Designing a nanobody against a fungal cytochrome b5 domain

The target is a cytochrome b5 heme-binding domain-containing protein from the leotiomyceta fungi, possibly just one domain of it. The binding site is a largely helical surface, mixing hydrophobic and acidic side chains with some neighbouring loop residues.

Target sequence: MGDEDIIPAAEIKRHNSKGDLWLTIHGNVYDVSDFMTEHPGGEDALLSQAELDATDAFEDVGHSRDARALLETFEKGKSDKMQAVSIIHQPAE

Starting nanobody: QVQLVESGGGLVQPGGSLRLSCAASGSKFRIYLMGWYRQAPGEQRESVASMLRSGRTKYADSVKGRFTISRDNAKNTVALQMNSLKPEDTAVYYCHAFVLEPYDVKQYWGQGTQVTVSS

Co-folded model of the target and the binder:
Amino acid sequence: MGDEDIIPAAEIKRHNSKGDLWLTIHGNVYDVSDFMTEHPGGEDALLSQAELDATDAFEDVGHSRDARALLETFEKGKSDKMQAVSIIHQPAE
Amino acid sequence: QVQLVESGGGLVQPGGSLRLSCAASGSKFRIYLMGWYRQAPGEQRESVASMLRSGRTKYADSVKGRFTISRDNAKNTVALQMNSLKPEDTAVYYCHAFVLEPYDVKQYWGQGTQVTVSS
Repeated sequence: MGDEDIIPAAEIKRHNSKGDLWLTIHGNVYDVSDFMTEHPGGEDALLSQAELDATDAFEDVGHSRDARALLETFEKGKSDKMQAVSIIHQPAE
Repeated sequence: QVQLVESGGGLVQPGGSLRLSCAASGSKFRIYLMGWYRQAPGEQRESVASMLRSGRTKYADSVKGRFTISRDNAKNTVALQMNSLKPEDTAVYYCHAFVLEPYDVKQYWGQGTQVTVSS
């Protein structure tokens, strides 16, 4: 919640390697650096989403309730979401 | 299946200390994250402290500097040293773990142990 937790895209993209990886899922930023060596689907699956929006890849797997709960323990803040939404943000009348 | 068993709760005066312990047992499990949550009457359960296999820790702001989590990965145990206890620390404390399985992640909870801080 709150605007003070917004993380610039440039900052997120700097965390893009083994041992230092942040992912964007549903507009939230997650530090998966410590988790990636233990990730059941392997490190490469996470690394493939470096510098990308990982939402579709995350949802395509079909993660369980418990997997989603673990993800939330990695939360860093929110990503800058304005570019993806601005062209469709029209006043509804 | 994993079982978590807590111990160490009780009644203590403000300013006092308690040490909670939790042991995990079961077959074929690898614990990724272990820690403690608490729930006071009428409130939501909240995270207190947690520790990754790597040793990295997290603490709720309300307990930083007073509580210390420790973990023995070989014995699958976690402990919470609680110092400088305050009445607002009164709650049921639950041991919690995320366990990695070959194709899934599972959460487990202990039964809870009561901590009461009162004069």

Numbering runs sequentially along each chain, without an antibody numbering scheme. All structures and outcomes here are computed predictions, and none has been verified by experiment.

On the target, helices supply Glu38, Asp66, Ala67, Ala69, Leu70, Glu72, Thr73 and Phe74, while loops supply Asp34, Phe35, Pro40, Ser64 and Glu75. Every substitution is in the nanobody, and each variant is built on, and compared with, the best design so far.

1. Tyr32→Phe + Phe98→Leu makes predicted binding much weaker. In the starting design, Tyr32 of CDR1 lies against target Phe35, Glu38, Leu70 and Phe74 and hydrogen-bonds to the Phe35 backbone, while Phe98 of CDR3 covers target Ala69 and Leu70. The variant has no reliable pose. Losing the hydroxyl, the ring at 98, or both could be responsible.

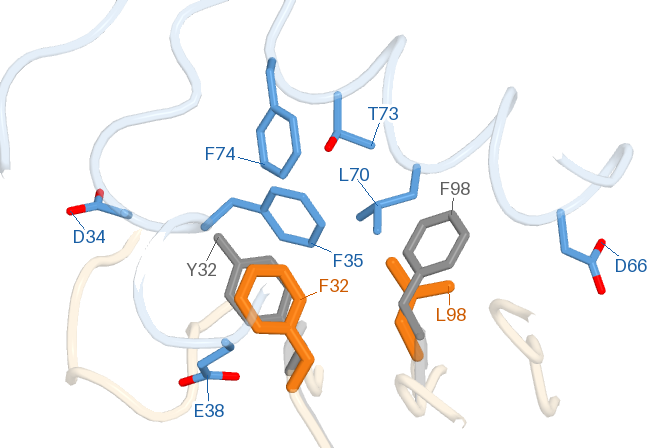
Tyr32→Phe + Phe98→Leu near target Phe35, Glu38 and Leu70, with old side chains gray, new ones orange and target residues blue. Dashes in these pictures mark polar contacts in a single prediction; the description keeps to bonds found in a majority of the models.

2. With Tyr32→His + Ser54→Thr, the nanobody is less likely to bind, by the model. Ser54 in CDR2 only grazes target Asp34, so the smaller, more polar ring at 32 is the likelier cause. Without a dependable pose, that remains an inference.

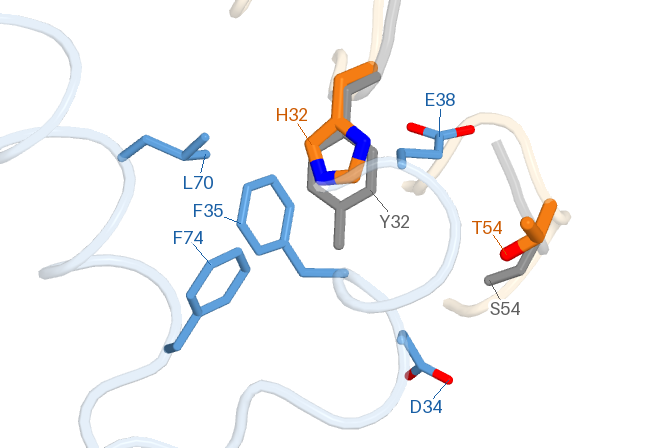
Tyr32→His + Ser54→Thr beside target Asp34, Phe35 and Phe74.

3. Ser50→Pro + Arg56→Trp + Gln107→Leu is expected to help, and becomes the best design so far. In CDR2, Pro50 reaches target Thr73, where serine had no steady contact. Trp56 trades a salt bridge to target Asp34 for a hydrogen bond and lies across Asp34, Thr73 and Phe74. In CDR3, Leu107 gives up a side-chain hydrogen bond to target Asp66 but keeps the backbone one. Broader packing plausibly outweighs the polar losses, which include the salt bridges from binder Arg30 and Arg53 to target Glu38 and the Tyr32 hydrogen bond.

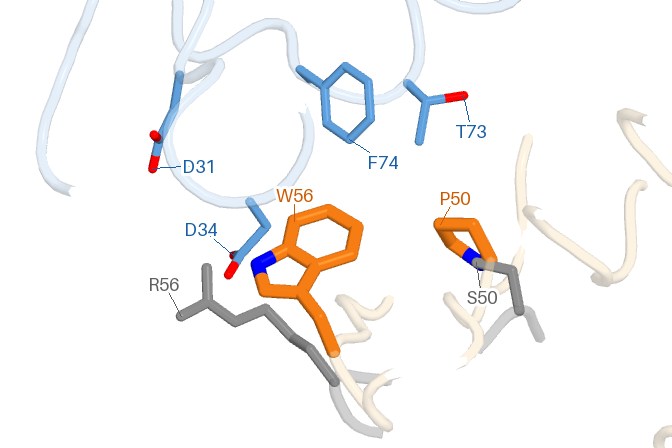
Arg56→Trp and Ser50→Pro beside target Asp34, Thr73 and Phe74.

4. The modelled interaction gets far weaker with Trp56→Arg + Leu107→Glu, and no convincing pose emerges. The indole's cover of target Thr73 and Phe74 is removed, and a carboxylate goes where leucine met target Asp66. Since the starting design accommodates Arg56, I suspect charge repulsion at 107 contributes.

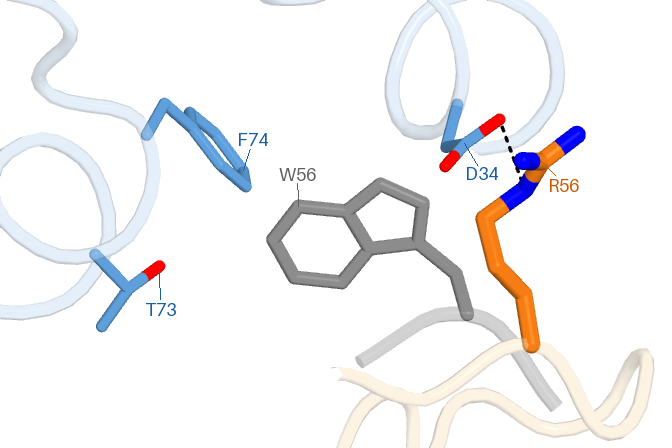
Trp56→Arg near target Asp34, Thr73 and Phe74.

5. Tyr32→Glu + Asp104→Glu + Val105→Gly is expected to hurt badly. It replaces the ring beside target Glu38 with an acid, lengthens the CDR3 side chain that hydrogen-bonded to target Ser64, and deletes the one resting on target Asp66 and Ala67. Any of these could explain why the model cannot settle on a complex.

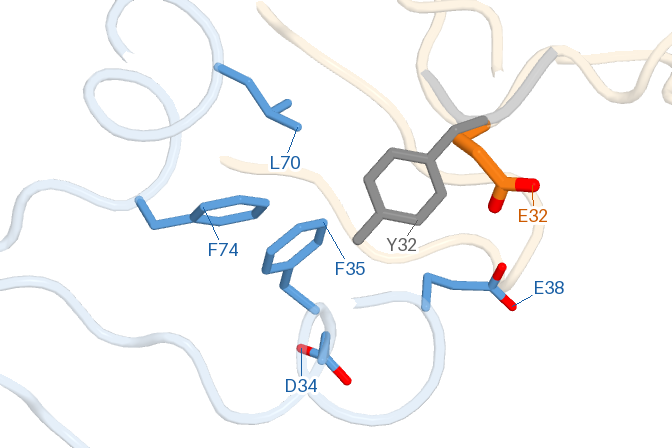
Tyr32→Glu, laid onto the earlier design's pose, near target Phe35, Glu38 and Leu70.

6. Predicted binding is weaker for Tyr32→Phe + Trp56→Glu. Phe32 keeps tyrosine's packing partners and adds target Asp34. Glu56, however, loses tryptophan's contacts and brings a negative charge close to that same aspartate. Binder Lys58 also loses its hydrogen bond to the target Thr73 backbone. The contacts point mainly to position 56, though it does not change alone.

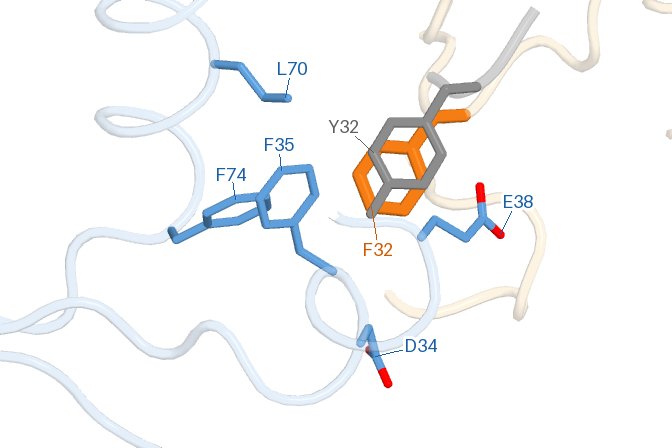
Tyr32→Phe among target Asp34, Phe35, Glu38, Leu70 and Phe74.

7. Leu52→Thr + Glu101→Leu makes predicted binding much stronger, and both substitutions are carried forward. In CDR2, Thr52 gives up leucine's contact with target Phe74 but hydrogen-bonds to target Asp34, a natural partner for a hydroxyl. Binder Tyr32 now bonds to Asp34 and the Phe35 backbone, and Arg30 regains its salt bridge to target Glu38, although Trp56 loses its hydrogen bond. Leu101 in CDR3 merely brushes target Pro40, but removing a negative charge near this acidic surface may matter too.

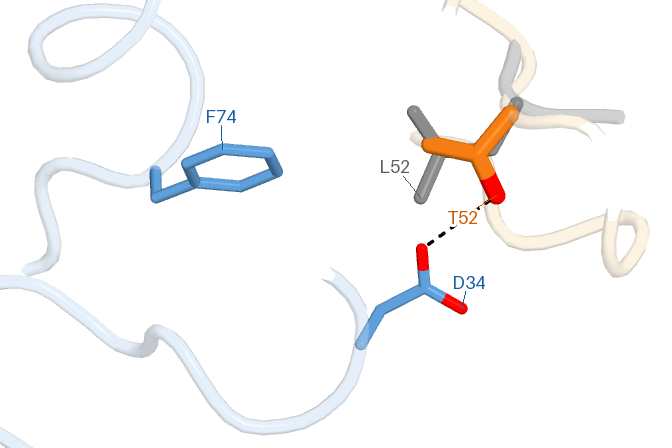
Leu52→Thr beside target Asp34 and Phe74.

8. By the model, Tyr32→Gly + Phe98→Leu + Leu107→Gly is far less likely to bind. Glycines remove the tyrosine's packing and hydrogen bonds and the leucine's packing against target Asp66, while the ring over target Ala69 and Leu70 also goes. No credible pose remains, probably because so much contact surface is lost.

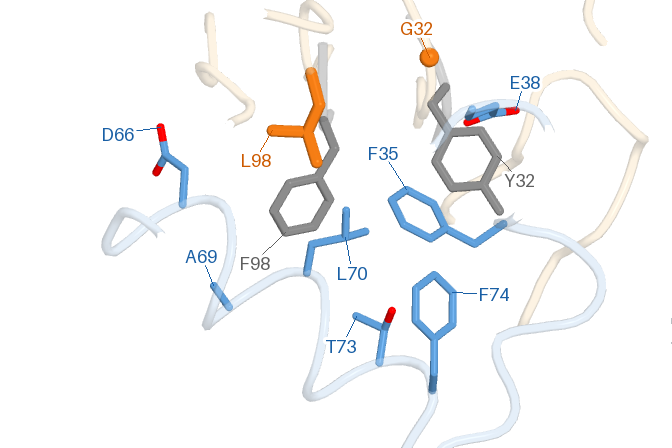
Tyr32→Gly and Phe98→Leu facing target Phe35, Ala69, Leu70 and Phe74.

9. Tyr32→His + Thr52→Leu + Leu107→Gln weakens the modelled interaction sharply. His32 still touches target Phe35 and Glu38, but no longer reaches Leu70 or Phe74 and makes neither of tyrosine's hydrogen bonds. Binder positions 52 and 54 also stop bonding to target Asp34. Leu52 recovers target Phe74 and Gln107 adds a hydrogen bond to target Asp66, apparently too little to compensate.

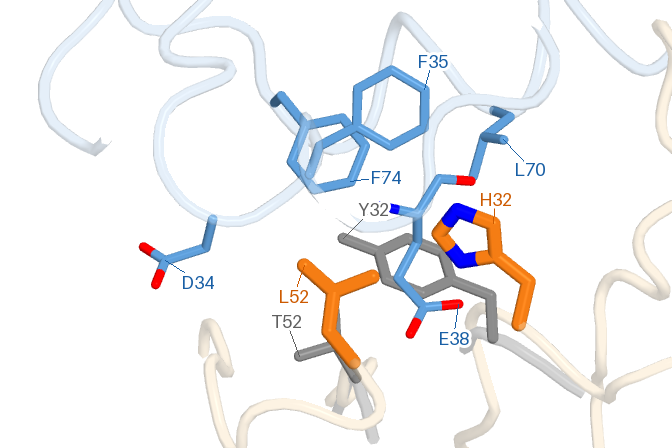
Tyr32→His and Thr52→Leu near target Asp34, Phe35, Glu38 and Phe74.

10. For Tyr32→Lys + Phe98→Glu + Asp104→Trp, predicted binding is far weaker, with no trustworthy pose. Both aromatics that met target Leu70 become charged, and a bulky indole replaces the partner of target Ser64. Lysine might seem suited to an acidic target, but it would be a poor stand-in for a ring among hydrophobic neighbours.

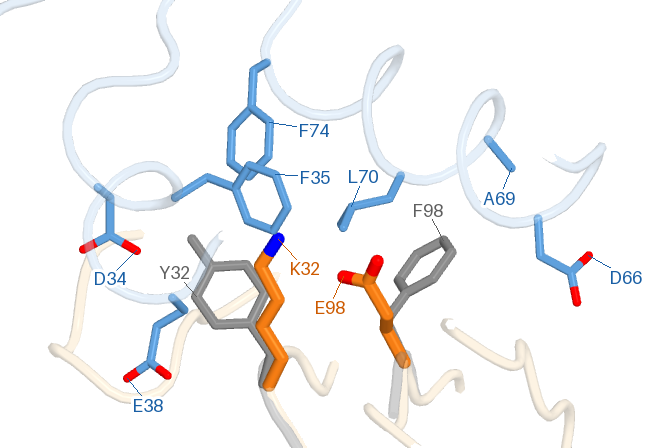
Tyr32→Lys and Phe98→Glu, laid onto the earlier design's pose, near target Glu38, Ala69 and Leu70.

11. A large loss in predicted binding follows Tyr32→Trp + Thr52→Ala + Leu107→Asp. Both hydroxyls that bonded to target Asp34 from 32 and 52 disappear, and an acid takes the position beside target Asp66. The model finds no firm placement, so whether tryptophan alone could fit at 32 stays open.

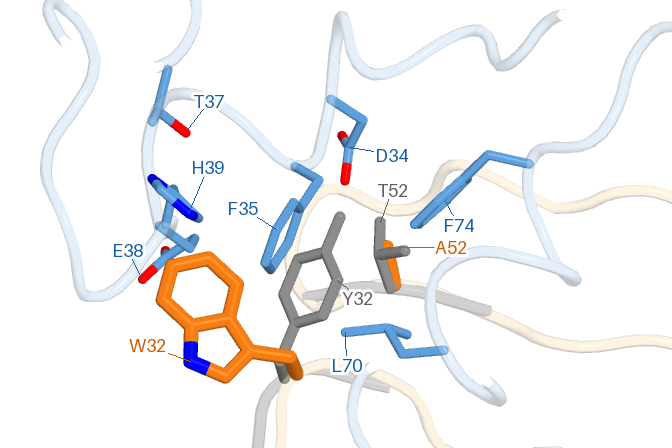
Tyr32→Trp and Thr52→Ala, laid onto the earlier design's pose, near target Asp34, Phe35 and Glu38.

12. Phe98→Gly + Leu107→Glu is expected to hurt severely. The pose becomes uncertain even with Tyr32 intact, which suggests that CDR3's hold on the helix matters in its own right. Uncovering target Ala69 and Leu70 and setting a like charge beside target Asp66 are both plausible causes.

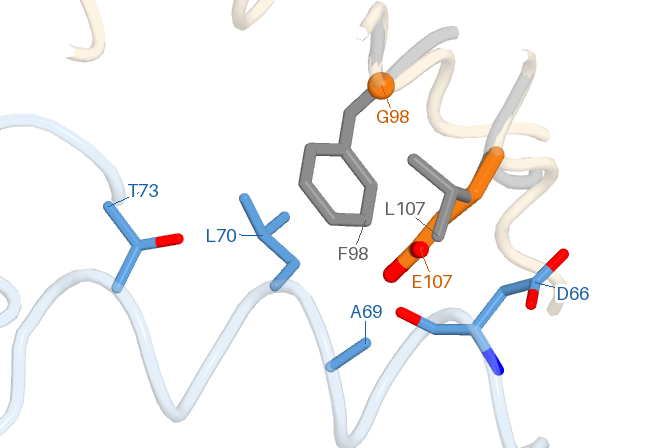
Leu107→Glu + Phe98→Gly, laid onto the earlier design's pose, against target Asp66, Ala69 and Leu70.

13. The modelled interaction is much weaker with Pro50→Val + Leu100→Asp + Leu107→Val. Val107 preserves leucine's contacts with target Asp66, but Val50 scarcely reaches target Thr73. In CDR3, Leu100 rested against target Glu38, and Asp100 now confronts it with another carboxylate. That repulsion looks the likeliest cost, and a regained salt bridge from binder Arg53 to Glu38 does not rescue the variant.

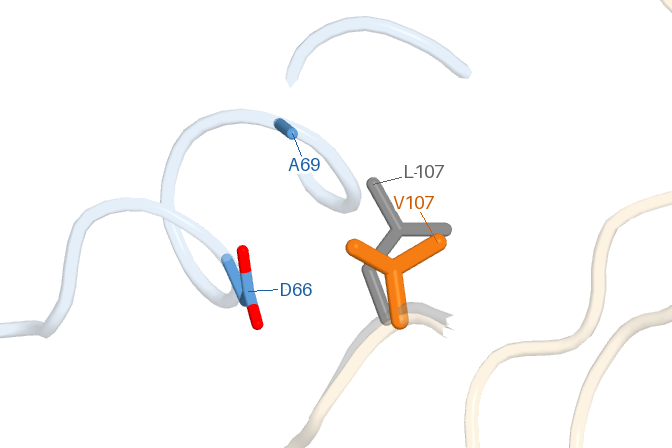
Leu107→Val beside target Asp66 and Ala69.

14. Arg30→Tyr + Tyr32→Arg + Leu101→Tyr leaves the nanobody much less likely to bind in the model. Target Glu38 stays well served by CDR1, with a hydrogen bond from Tyr30 and a salt bridge from Arg32. But position 32 loses target Asp34, Phe35, Leu70 and Phe74, and Tyr101 finds no steady partner. An ion pair seems a poor exchange for the tyrosine's packing and hydrogen bonds.

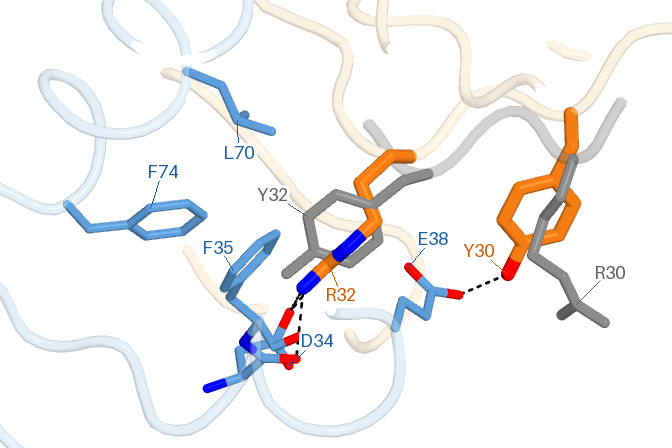
Tyr32→Arg and Arg30→Tyr around target Phe35, Glu38 and Leu70.

15. Predicted binding is essentially unchanged by Leu33→Ile + Thr52→Ser, so the best design so far stands. Ser52 keeps the hydrogen bond to target Asp34 without threonine's packing, suggesting that the hydroxyl is the useful part. In CDR1, Ile33 leaves target Thr73 and only skims Leu70, at no evident cost.

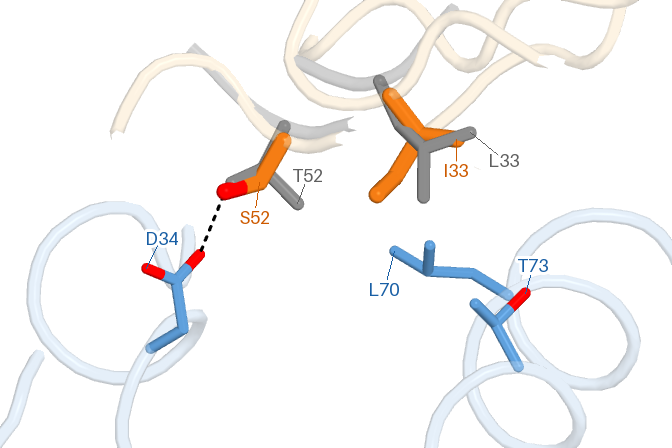
Thr52→Ser + Leu33→Ile near target Asp34, Leu70 and Thr73.

16. With Lys28→Thr + Phe29→Ser + Tyr103→His, the modelled interaction gets stronger, and this becomes the best design so far. The two CDR1 positions have no steady target contact before or after, and 103 in CDR3 only grazes target Pro40 either way. Elsewhere, binder Arg53 replaces Arg30 in the salt bridge to target Glu38, and Val105 regains target Asp66 and Ala67. The substituted residues' own contacts do not explain the gain, which may be indirect.

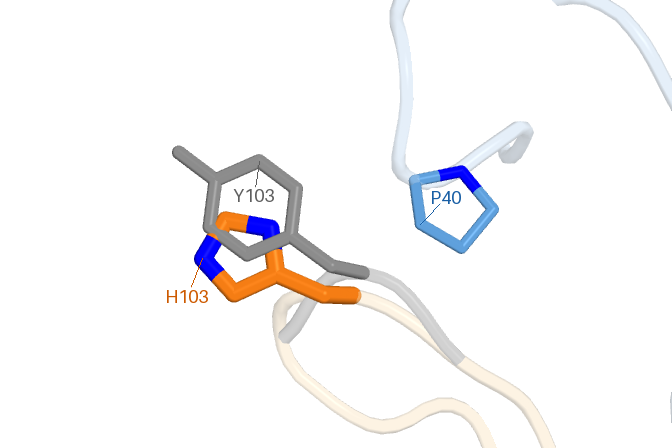
Tyr103→His beside target Pro40.

17. Ser54→Met + Leu101→Ala + Val105→Asn is expected to do substantial harm, and yields no reliable complex. Methionine cannot replace serine's hydrogen bond to target Asp34, and polar asparagine is probably a poor match for valine's seat on target Asp66, Ala67 and Leu70. Leu101 had only a marginal contact to lose.

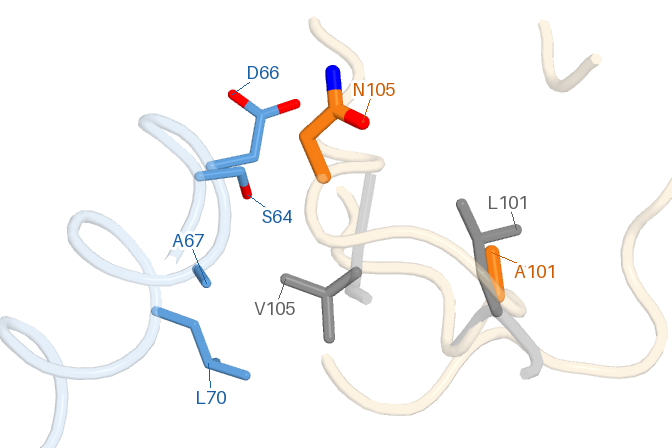
Val105→Asn and Leu101→Ala, laid onto the earlier design's pose, near target Asp66, Ala67 and Leu70.

18. Arg53→Ser + Trp56→Arg gives weaker predicted binding. Ser53 in CDR2 drops the salt bridge to target Glu38, though binder Arg30 takes it over. Arg56 pairs with target Asp31 and still touches Asp34, but leaves Thr73 and Phe74, and binder Pro50 and Lys58 also lose Thr73. With the salt bridge replaced, the lost packing is the more persuasive explanation.

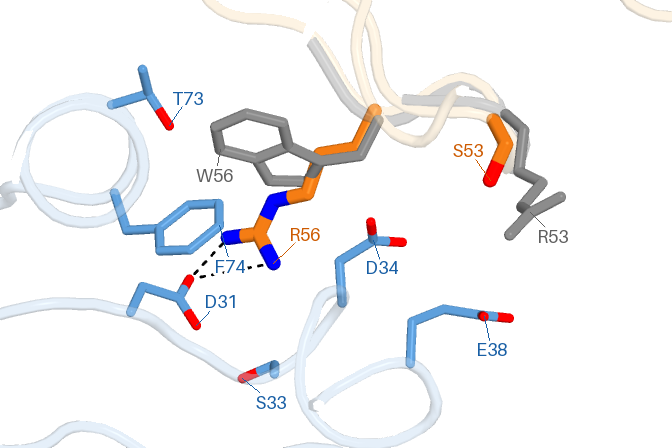
Trp56→Arg + Arg53→Ser near target Asp31, Asp34, Glu38, Thr73 and Phe74.

19. Predicted binding falls steeply with Pro50→Arg + Ser54→Pro + Phe98→Ser. A long, charged side chain replaces the compact ring against target Thr73, the hydroxyl bonding to target Asp34 goes, and target Ala69 and Leu70 lose their aromatic partner. No dependable pose results, and the causes cannot be separated.

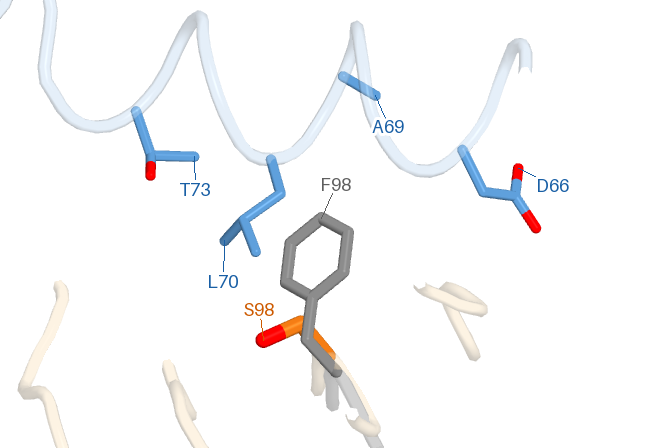
Phe98→Ser facing target Asp66, Ala69, Leu70 and Thr73.

The overall best is variant 16, which includes the substitutions of variants 3 and 7. It has a confidently modelled interface and is predicted to bind much more strongly than the starting nanobody.

Final sequence: QVQLVESGGGLVQPGGSLRLSCAASGSTSRIYLMGWYRQAPGEQRESVAPMTRSGWTKYADSVKGRFTISRDNAKNTVALQMNSLKPEDTAVYYCHAFVLLPHDVKLYWGQGTQVTVSS

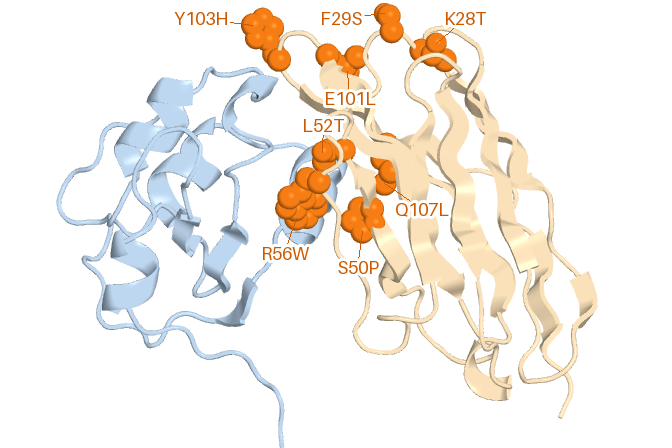
The final complex, with the target pale blue, the nanobody pale orange and side chains that differ from the start as orange spheres.

For this target, the predictions favor aromatic packing bordered by hydrogen bonds. Binder Tyr32 does both, contacting target Phe35, Glu38, Leu70 and Phe74 while bonding to Asp34 and the Phe35 backbone. Binder Phe98 covers target Ala69 and Leu70, and Trp56, with compact Pro50 alongside, serves the Thr73 and Phe74 patch. Every variant replacing one of these aromatics fares worse in the model, though always alongside other changes.

Around that core, target Asp34 appears to want small hydroxyl side chains: threonine or serine at binder 52 and serine at 54. Target Glu38 takes Leu100 and an arginine, at 53 in the final design. Along the Asp66 helix, the predictions favor uncharged side chains at binder 105 and 107, here valine and leucine, with the backbone of 107 bonding to Asp66. Binder Lys106 pairs with that aspartate, Asp104 bonds to target Ser64, and Lys58 to the backbone of target Thr73 and Glu75.

The model argues against acids at binder 56, 100 and 107, beside target Asp34, Glu38 and Asp66 respectively, and against giving up an aromatic ring to gain a salt bridge, however acidic the surface looks.